Biochemist: The target is Hfq, a bacterial RNA-binding protein, and its partner is an 87-residue minibinder.

Target sequence: MAKSQINVQDQFLNKVRKEKIWVNVQLTTGKELEGYITSFDNFSLILKSSTDQLIYKHAISCISPYDKTGKFQTFEEKPGT

Starting binder: QPPPLPYPFPAANGRGGFGQVPAVRIDGRAERLFRRYVRAYDRGDRAEARRAAARFFARLRRSYARDPELLRAFDENQRREEAAIDQ

Folding the sequences together gives this model.
């Protein structure tokens, strides 16, 4: 199962948090939010823009960093995970 | 502007957390309490982590006192986070 995926997720979240990378968060409802991830725990994260929002990880479809250098695109590249 | 490069999250088809409300606005005090909780948890200070988490959820309950579905979600999420602290 996806134990390595869990470690990569934490690495991704820590990297975008520490480097203050603007992200797009797509929710399972289809809604999109943008901001900086300033803090997270096992179940949720804080997204900061003009306001702060608490978002639960179960409700996230994907997170897309606005990273023109391409440094983030290879964290999880496994078929069939 | 170029589109962002997506990083998928594994719970895309699951249901959990806030039921139908996946994101909740919080004020600056709630944000600071959440950060205190996470920092205390990361350093192993279970007593401070539990105190900060309890205050965080109390703040959320005051902010959304008229929304029983959110209040139920906050109760469930606090139990999850406190169980993780006690591990």
């Amino acid at each position: 199962m996806a134990k390595s995926q869990i470690n990569v997720q934490d690495q991704f979240l820590n990297k975008v948090r520490k480097e203050k990378i603007w992200v797009n968060v797509q929710l399972t409802t289809g809604k999109e939010l943008e901001g900086y991830i300033t803090s997270f725990d096992n179940f949720s994260l804080i997204l900061k823009s003009s306001t702060d929002q608490l978002i639960y990880k179960h409700a996230i479809s994907c997170i897309s960093p606005y990273d023109k250098t391409g440094k983030f695109q290879t964290f999880e590249e496994k078929p069939g995970t | 502007q170029p589109p962002p490069l997506p990083y998928p999250f594994p719970a895309a088809n699951g249901r959990g957390g806030f039921g139908q409300v996946p994101a909740v606005r919080i004020d600056g005090r709630a944000e600071r309490l959440f950060r205190r909780y996470v920092r205390a948890y990361d350093r192993g200070d279970r007593a401070e982590a539990r105190r900060a988490a309890a205050r965080f959820f109390a703040r959320l309950r005051r902010s959304y006192a008229r929304d029983p579905e959110l209040l139920r979600a906050f109760d469930e999420n606090q139990r999850r986070e406190e169980a993780a602290i006690d591990q």

What does the site look like?

Structural biologist: It is mostly strands and loops, with hydrophobic and aromatic residues such as Phe43, Ile46, Leu54 and Tyr56 alongside the acidic Asp41 and Asp52. Every structure and outcome here is computed rather than measured.

Biochemist: The first step makes three replacements in the binder: Y7F, F9Y and F18Y. What happens?

Structural biologist: The variant is predicted to bind worse. Originally, binder Tyr7 and Phe9 lie against a target patch around Gln9 and Ile63, and binder Phe18 meets target Tyr56. Each replacement only adds or removes a hydroxyl, yet the binder can no longer be placed reliably. No single culprit can be identified.

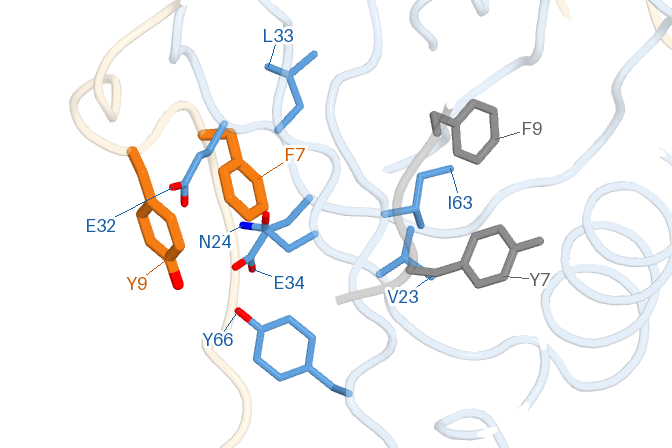
Y7F and F9Y overlaid on the earlier pose near target Leu33, Ile63 and Tyr66, with old side chains gray, new ones orange and target residues blue. Dashes in these pictures mark polar contacts in a single prediction; a bond that most other predictions lack is treated as absent in the text.

Biochemist: What about N77T, in the third helix?

Structural biologist: The predicted effect is neutral. Binder Asn77 hydrogen-bonds to target Tyr56; threonine keeps the contact without the bond, while binder Leu5 gains contact with target Pro65. That hydrogen bond seems dispensable, but the starting design stays.

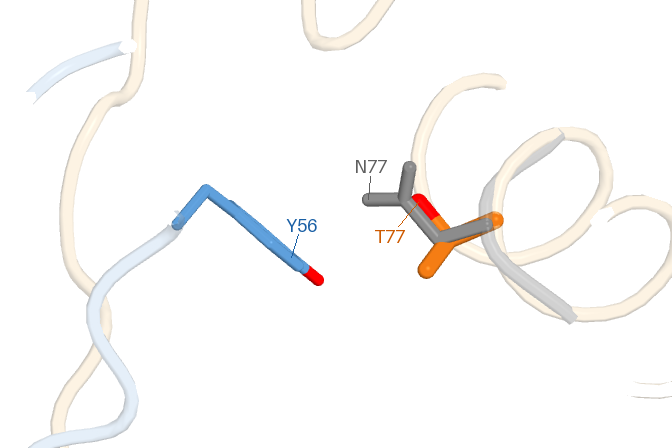
N77T beside target Tyr56.

Biochemist: And A23F, in the binder's strand?

Structural biologist: It is expected to hurt badly. Binder Ala23 rests against target Ile55, and with phenylalanine no trustworthy pose emerges. The ring is probably too bulky where the two chains run so close.

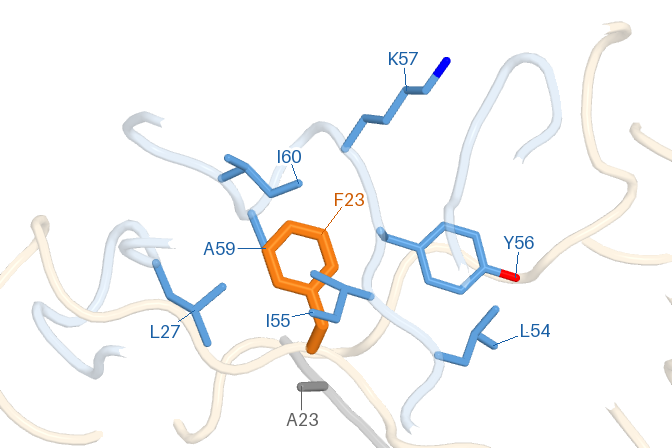
A23F overlaid on the earlier pose near target Leu27, Ile55 and Tyr56.

Biochemist: How do L5F, V24N and L60W fare together?

Structural biologist: They give a far poorer predicted binder, with no dependable pose. Binder Leu5 and Leu60 only graze target Gln73 and Leu54, respectively, while binder Val24 pairs its backbone with Leu54. Asparagine favors strands less than valine, and the aromatics add bulk, but these effects cannot be separated.

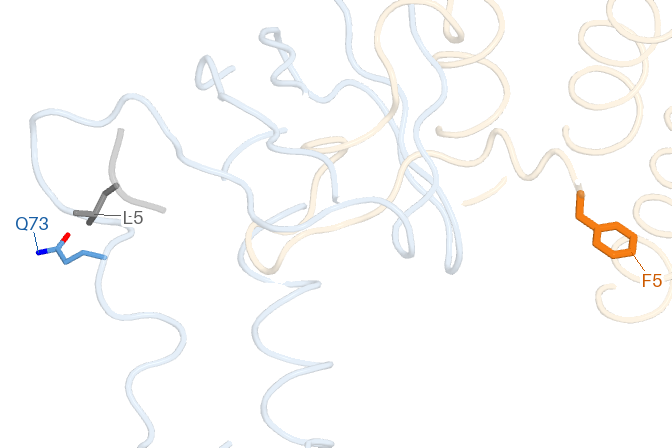
L5F overlaid on the earlier pose near target Gln73.

Biochemist: What does V24P do alone?

Structural biologist: The predicted effect is strongly negative, and the pose becomes uncertain. Proline lacks an amide hydrogen and constrains the backbone, so it probably disrupts the pairing between binder position 24 and target Leu54.

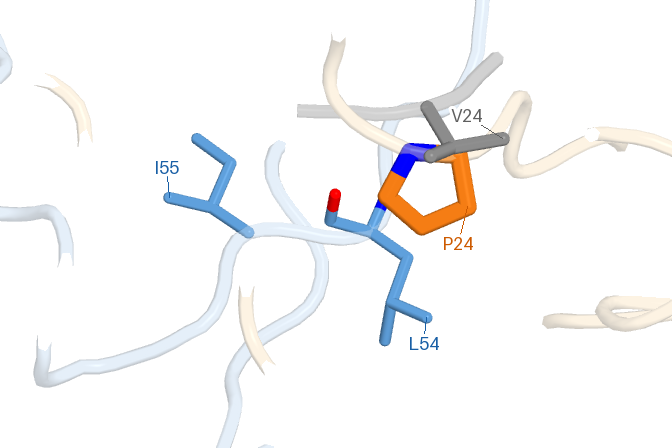
V24P overlaid on the earlier pose beside target Leu54 and Ile55.

Biochemist: How about A84V, near the binder's C-terminus?

Structural biologist: This one is predicted to bind far better. Binder Ala84 only brushes target Asn42, whereas valine reaches target Phe43. Covering that ring with a larger nonpolar group plausibly explains the gain, even though binder Pro22 loses contact with target Leu27. This becomes the best design so far.

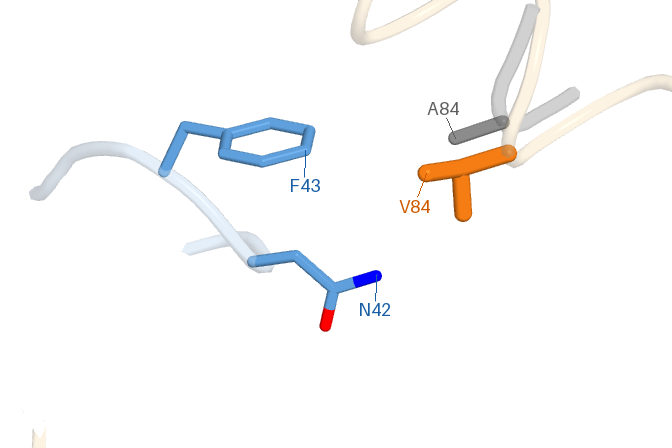
A84V beside target Asn42 and Phe43.

Biochemist: What follows from P22A, just before the strand?

Structural biologist: It is expected to help, and it is carried forward with Val84. Both proline and alanine make a backbone hydrogen bond with target Tyr56, so the contacts do not explain the improvement.

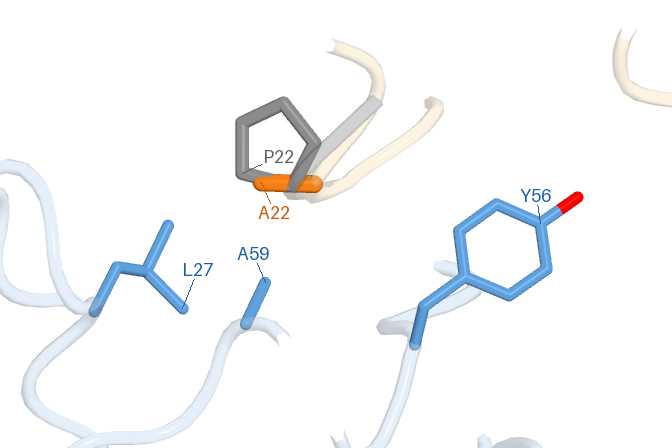
P22A near target Leu27, Tyr56 and Ala59.

Biochemist: Now take A22H, F34E and E81L.

Structural biologist: That variant is expected to be a much weaker binder, and its placement is unreliable. Binder Ala22 bonds to target Tyr56, and binder Glu81 sits against target Phe43. Binder Phe34 covers target Ser39, Phe40, Asp41, Ile46 and Leu54. A carboxylate on that partly hydrophobic, partly acidic patch is a likely problem, though it is not isolated here.

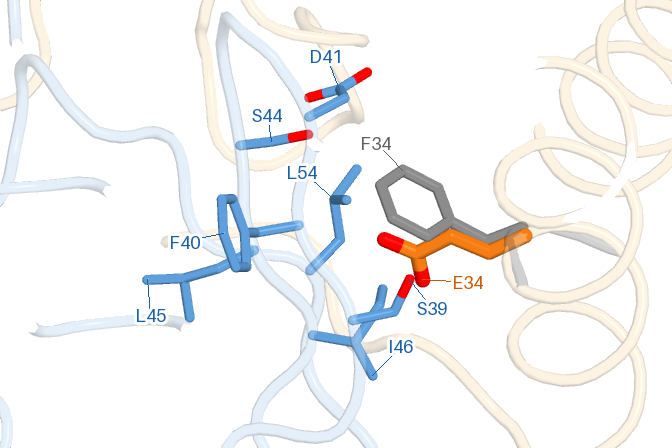
F34E overlaid on the earlier pose near target Phe40, Asp41, Ile46 and Leu54.

Biochemist: What comes of F9A, F18M and I26R?

Structural biologist: Together they are predicted to bind far worse, without a credible pose. Beforehand, binder Phe9 touches target Leu13, Ile60 and Ile63; binder Phe18 meets target Phe43, Tyr56 and His58; and binder Ile26 lies against target Ile46 and Asp52. The replacements remove rings and put a charge at a hydrophobic contact, and any of them could be responsible.

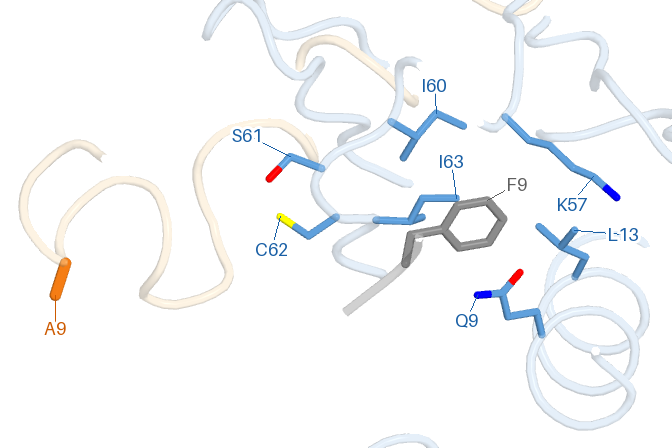
F9A overlaid on the earlier pose near target Gln9, Leu13, Ile60 and Ile63.

Biochemist: And P6R with A22F and E81F?

Structural biologist: The predicted effect is strongly negative. Binder Arg6, like the proline, only skims the target around Ile63. Binder Phe22 keeps its backbone bond and adds contacts with target Thr29 and Ala59, while binder Phe81 lies against target Asp41 and Phe43. Added contact does not guarantee improvement, and these contacts leave the loss unexplained.

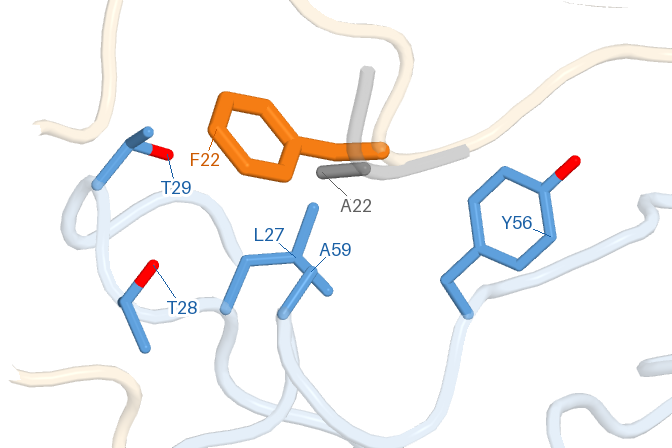
A22F near target Thr29, Tyr56 and Ala59.

Biochemist: What does R25F do in the strand?

Structural biologist: It makes a much poorer predicted binder, with no convincing pose. Binder Arg25 has only light contact with target Thr51, Asp52 and Gln53. A flexible, positive side chain may suit that polar stretch better than a ring, but such faint contacts hardly account for the drop.

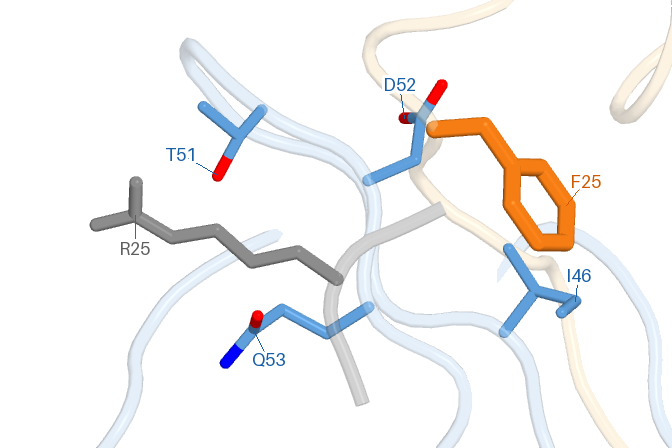
R25F overlaid on the earlier pose near target Thr51, Asp52 and Gln53.

Biochemist: How does the combination L5V, A23G and V84A do?

Structural biologist: It is expected to hurt greatly, and the pose is in doubt. All three shrink side chains that touch the target: binder Leu5 at Gln73, Ala23 at Ile55 and Val84 at Phe43. Undoing A84V probably contributes, and glycine may loosen the strand.

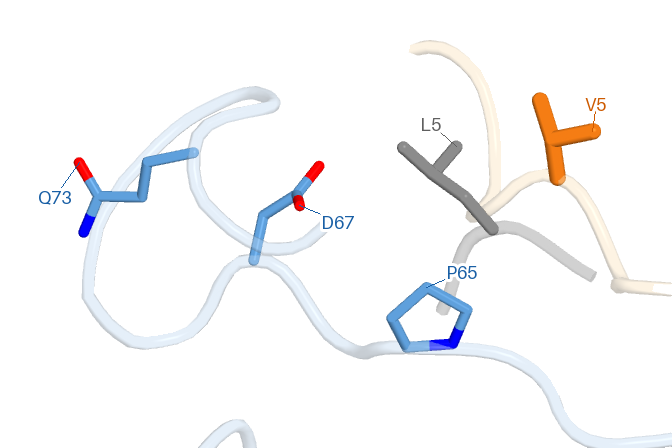
L5V near target Pro65, Asp67 and Gln73.

Biochemist: What about three aspartates, G28D, E31D and E81D?

Structural biologist: The variant is predicted to bind much worse and cannot be placed with confidence. Binder Gly28 and Glu31 lie by target Asp52, and binder Glu81 by target Asp41. Adding one negative charge and repositioning two others could increase repulsion, although aspartate also suits helices poorly.

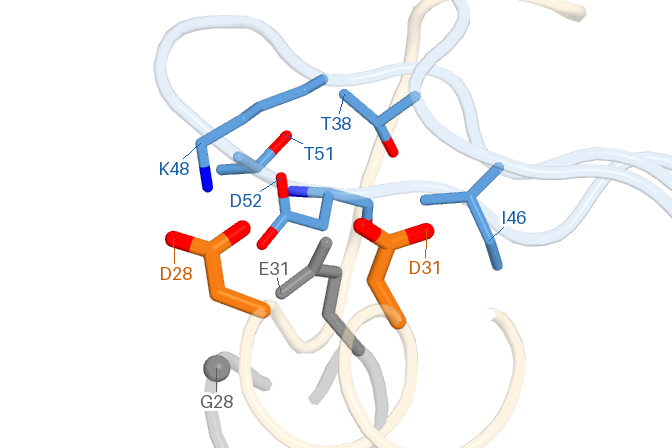
E31D and G28D overlaid on the earlier pose near target Lys48, Thr51 and Asp52.

Biochemist: And F34L by itself, in the first helix?

Structural biologist: The predicted effect is large and negative, leaving no reliable pose. Leucine is still hydrophobic, so binder Phe34 probably needs its particular size and flat shape to span the target surface from Phe40 to Leu54.

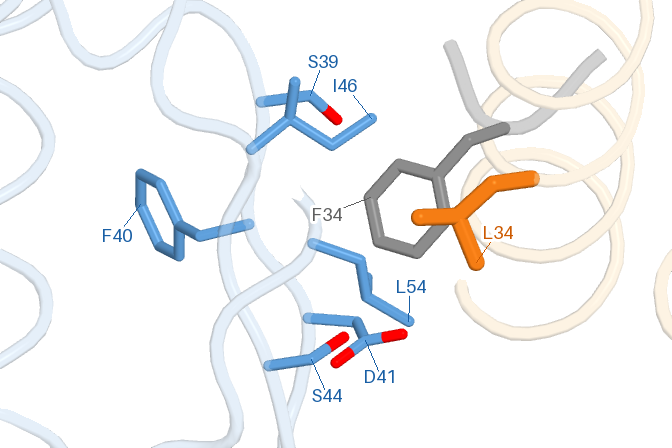
F34L near target Phe40, Asp41, Ile46 and Leu54.

Biochemist: What happens with N13L, in the long opening loop?

Structural biologist: It is predicted to bind about equally well and is not kept. Neither asparagine nor leucine makes lasting contact with the target, which fits that indifference.

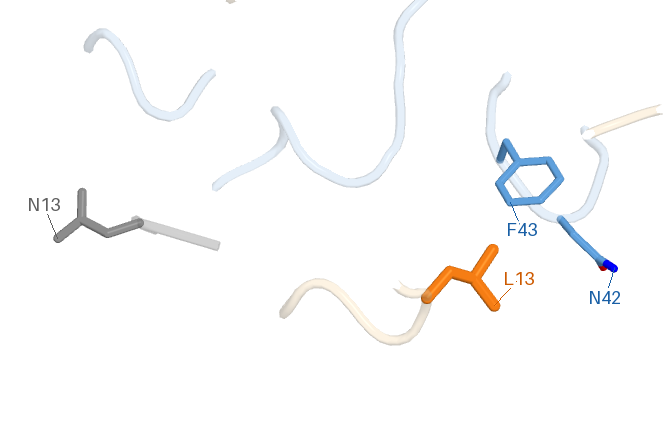
N13L near target Asn42 and Phe43, with the old binder overlaid on the new pose.

Biochemist: How do P6F, F9P and E81S turn out?

Structural biologist: They make a better predicted binder, now the best design so far. The pose shifts. Binder position 6 remains peripheral, Pro9 gives up the contacts of Phe9, and binder Tyr7 loses its contact with target Phe12 and its backbone bond to target Ile63. That grip is apparently dispensable in this combination. Binder Ser81 only grazes target Asp41 and Phe43, but removes a negative charge beside Asp41. Less repulsion could explain the gain, though no replacement can be credited alone.

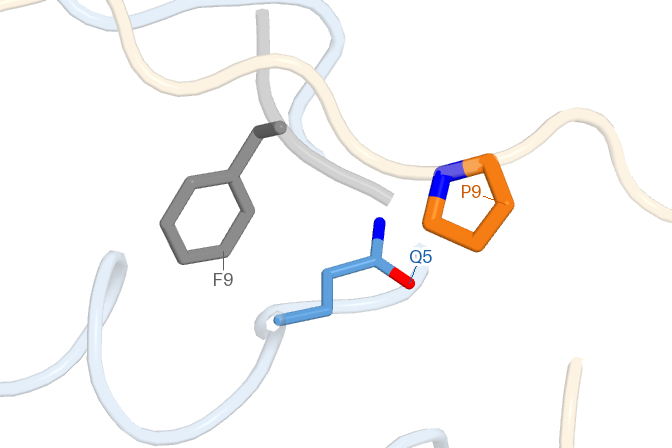
F9P near target Gln5, with the old binder overlaid on the new pose.

Biochemist: What is the effect of F18Y, G28R and Y41V?

Structural biologist: The variant is expected to be a far weaker binder, with an uncertain pose. Binder Phe18 sits among target Phe43, Tyr56 and His58, binder Gly28 brushes target Asp52, and binder Tyr41 makes no persistent target contact. F18Y also appears in the first step, so its hydroxyl is suspect, but it never occurs alone.

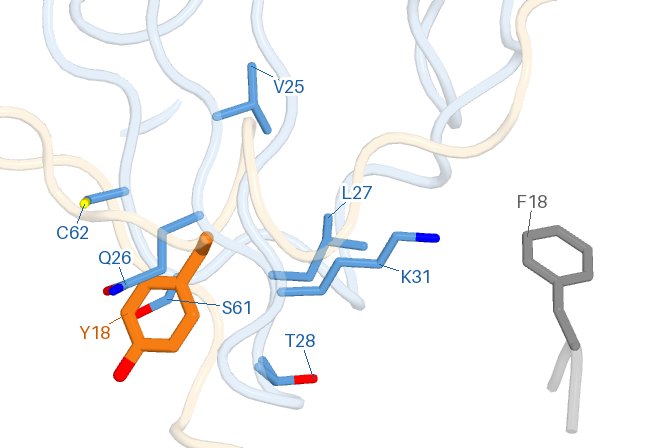
F18Y overlaid on the earlier pose near target Leu27, Thr28 and Ser61.

Biochemist: And F34Y?

Structural biologist: It is expected to hurt severely, and the binder has no dependable placement. Tyrosine keeps the ring of binder Phe34, but its hydroxyl may be crowded or buried without a partner near target Ile46 and Leu54. With the leucine result, this suggests a close fit to phenylalanine.

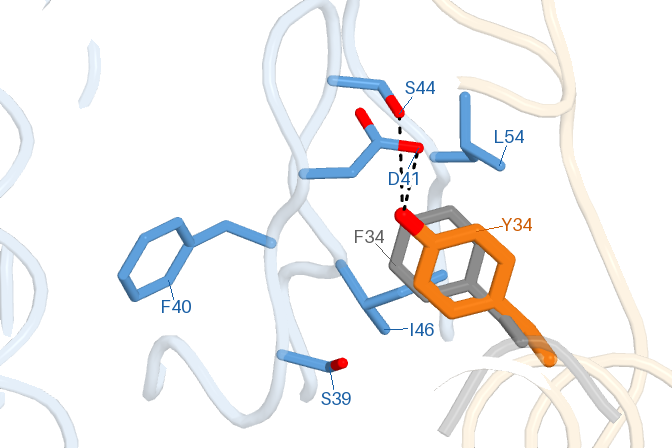
F34Y near target Phe40, Asp41, Ile46 and Leu54.

Biochemist: Which design is best overall?

Structural biologist: The one carrying P6F, F9P, P22A, E81S and A84V. It is predicted to bind far better than the start, and its interface is modelled with confidence.

Final binder: QPPPLFYPPPAANGRGGFGQVAAVRIDGRAERLFRRYVRAYDRGDRAEARRAAARFFARLRRSYARDPELLRAFDENQRRSEAVIDQ

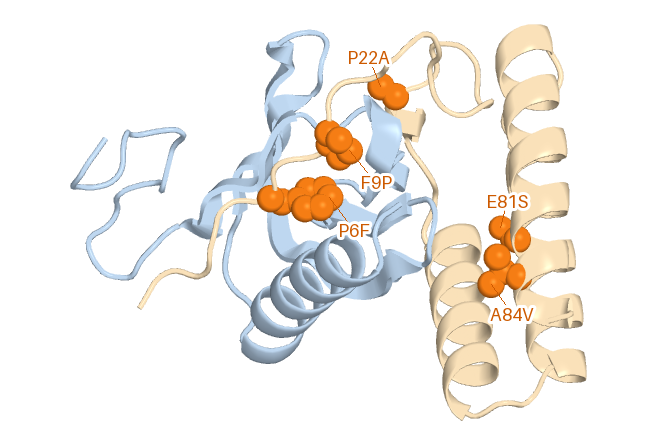
The whole final complex, with the target pale blue, the binder pale orange and side chains that differ from the start as orange spheres.

Biochemist: So what does this target want from a binder?

Structural biologist: The predictions favor backbone pairing of binder positions 22, 24 and 26 with target Tyr56, Leu54 and Asp52, respectively. Along that stretch, they favor alanine at 22 and 23, valine at 24 and arginine at 25.

Nonpolar side chains carry much of the rest: binder Phe34 over target Phe40, Ile46 and Leu54, binder Val84 against target Phe43, and binder Phe18 by target Phe43 and Tyr56. Binder Ile26 and Phe56 also cover target Ile46 and Leu54, and binder Tyr37 hydrogen-bonds to target Asp41, though these are never varied alone.

The predictions argue against phenylalanine at binder positions 23 or 25, proline at 24, and even conservative replacements of Phe34. More tentatively, they favor a small, neutral residue at binder position 81 and no added negative charge beside target Asp41 or Asp52.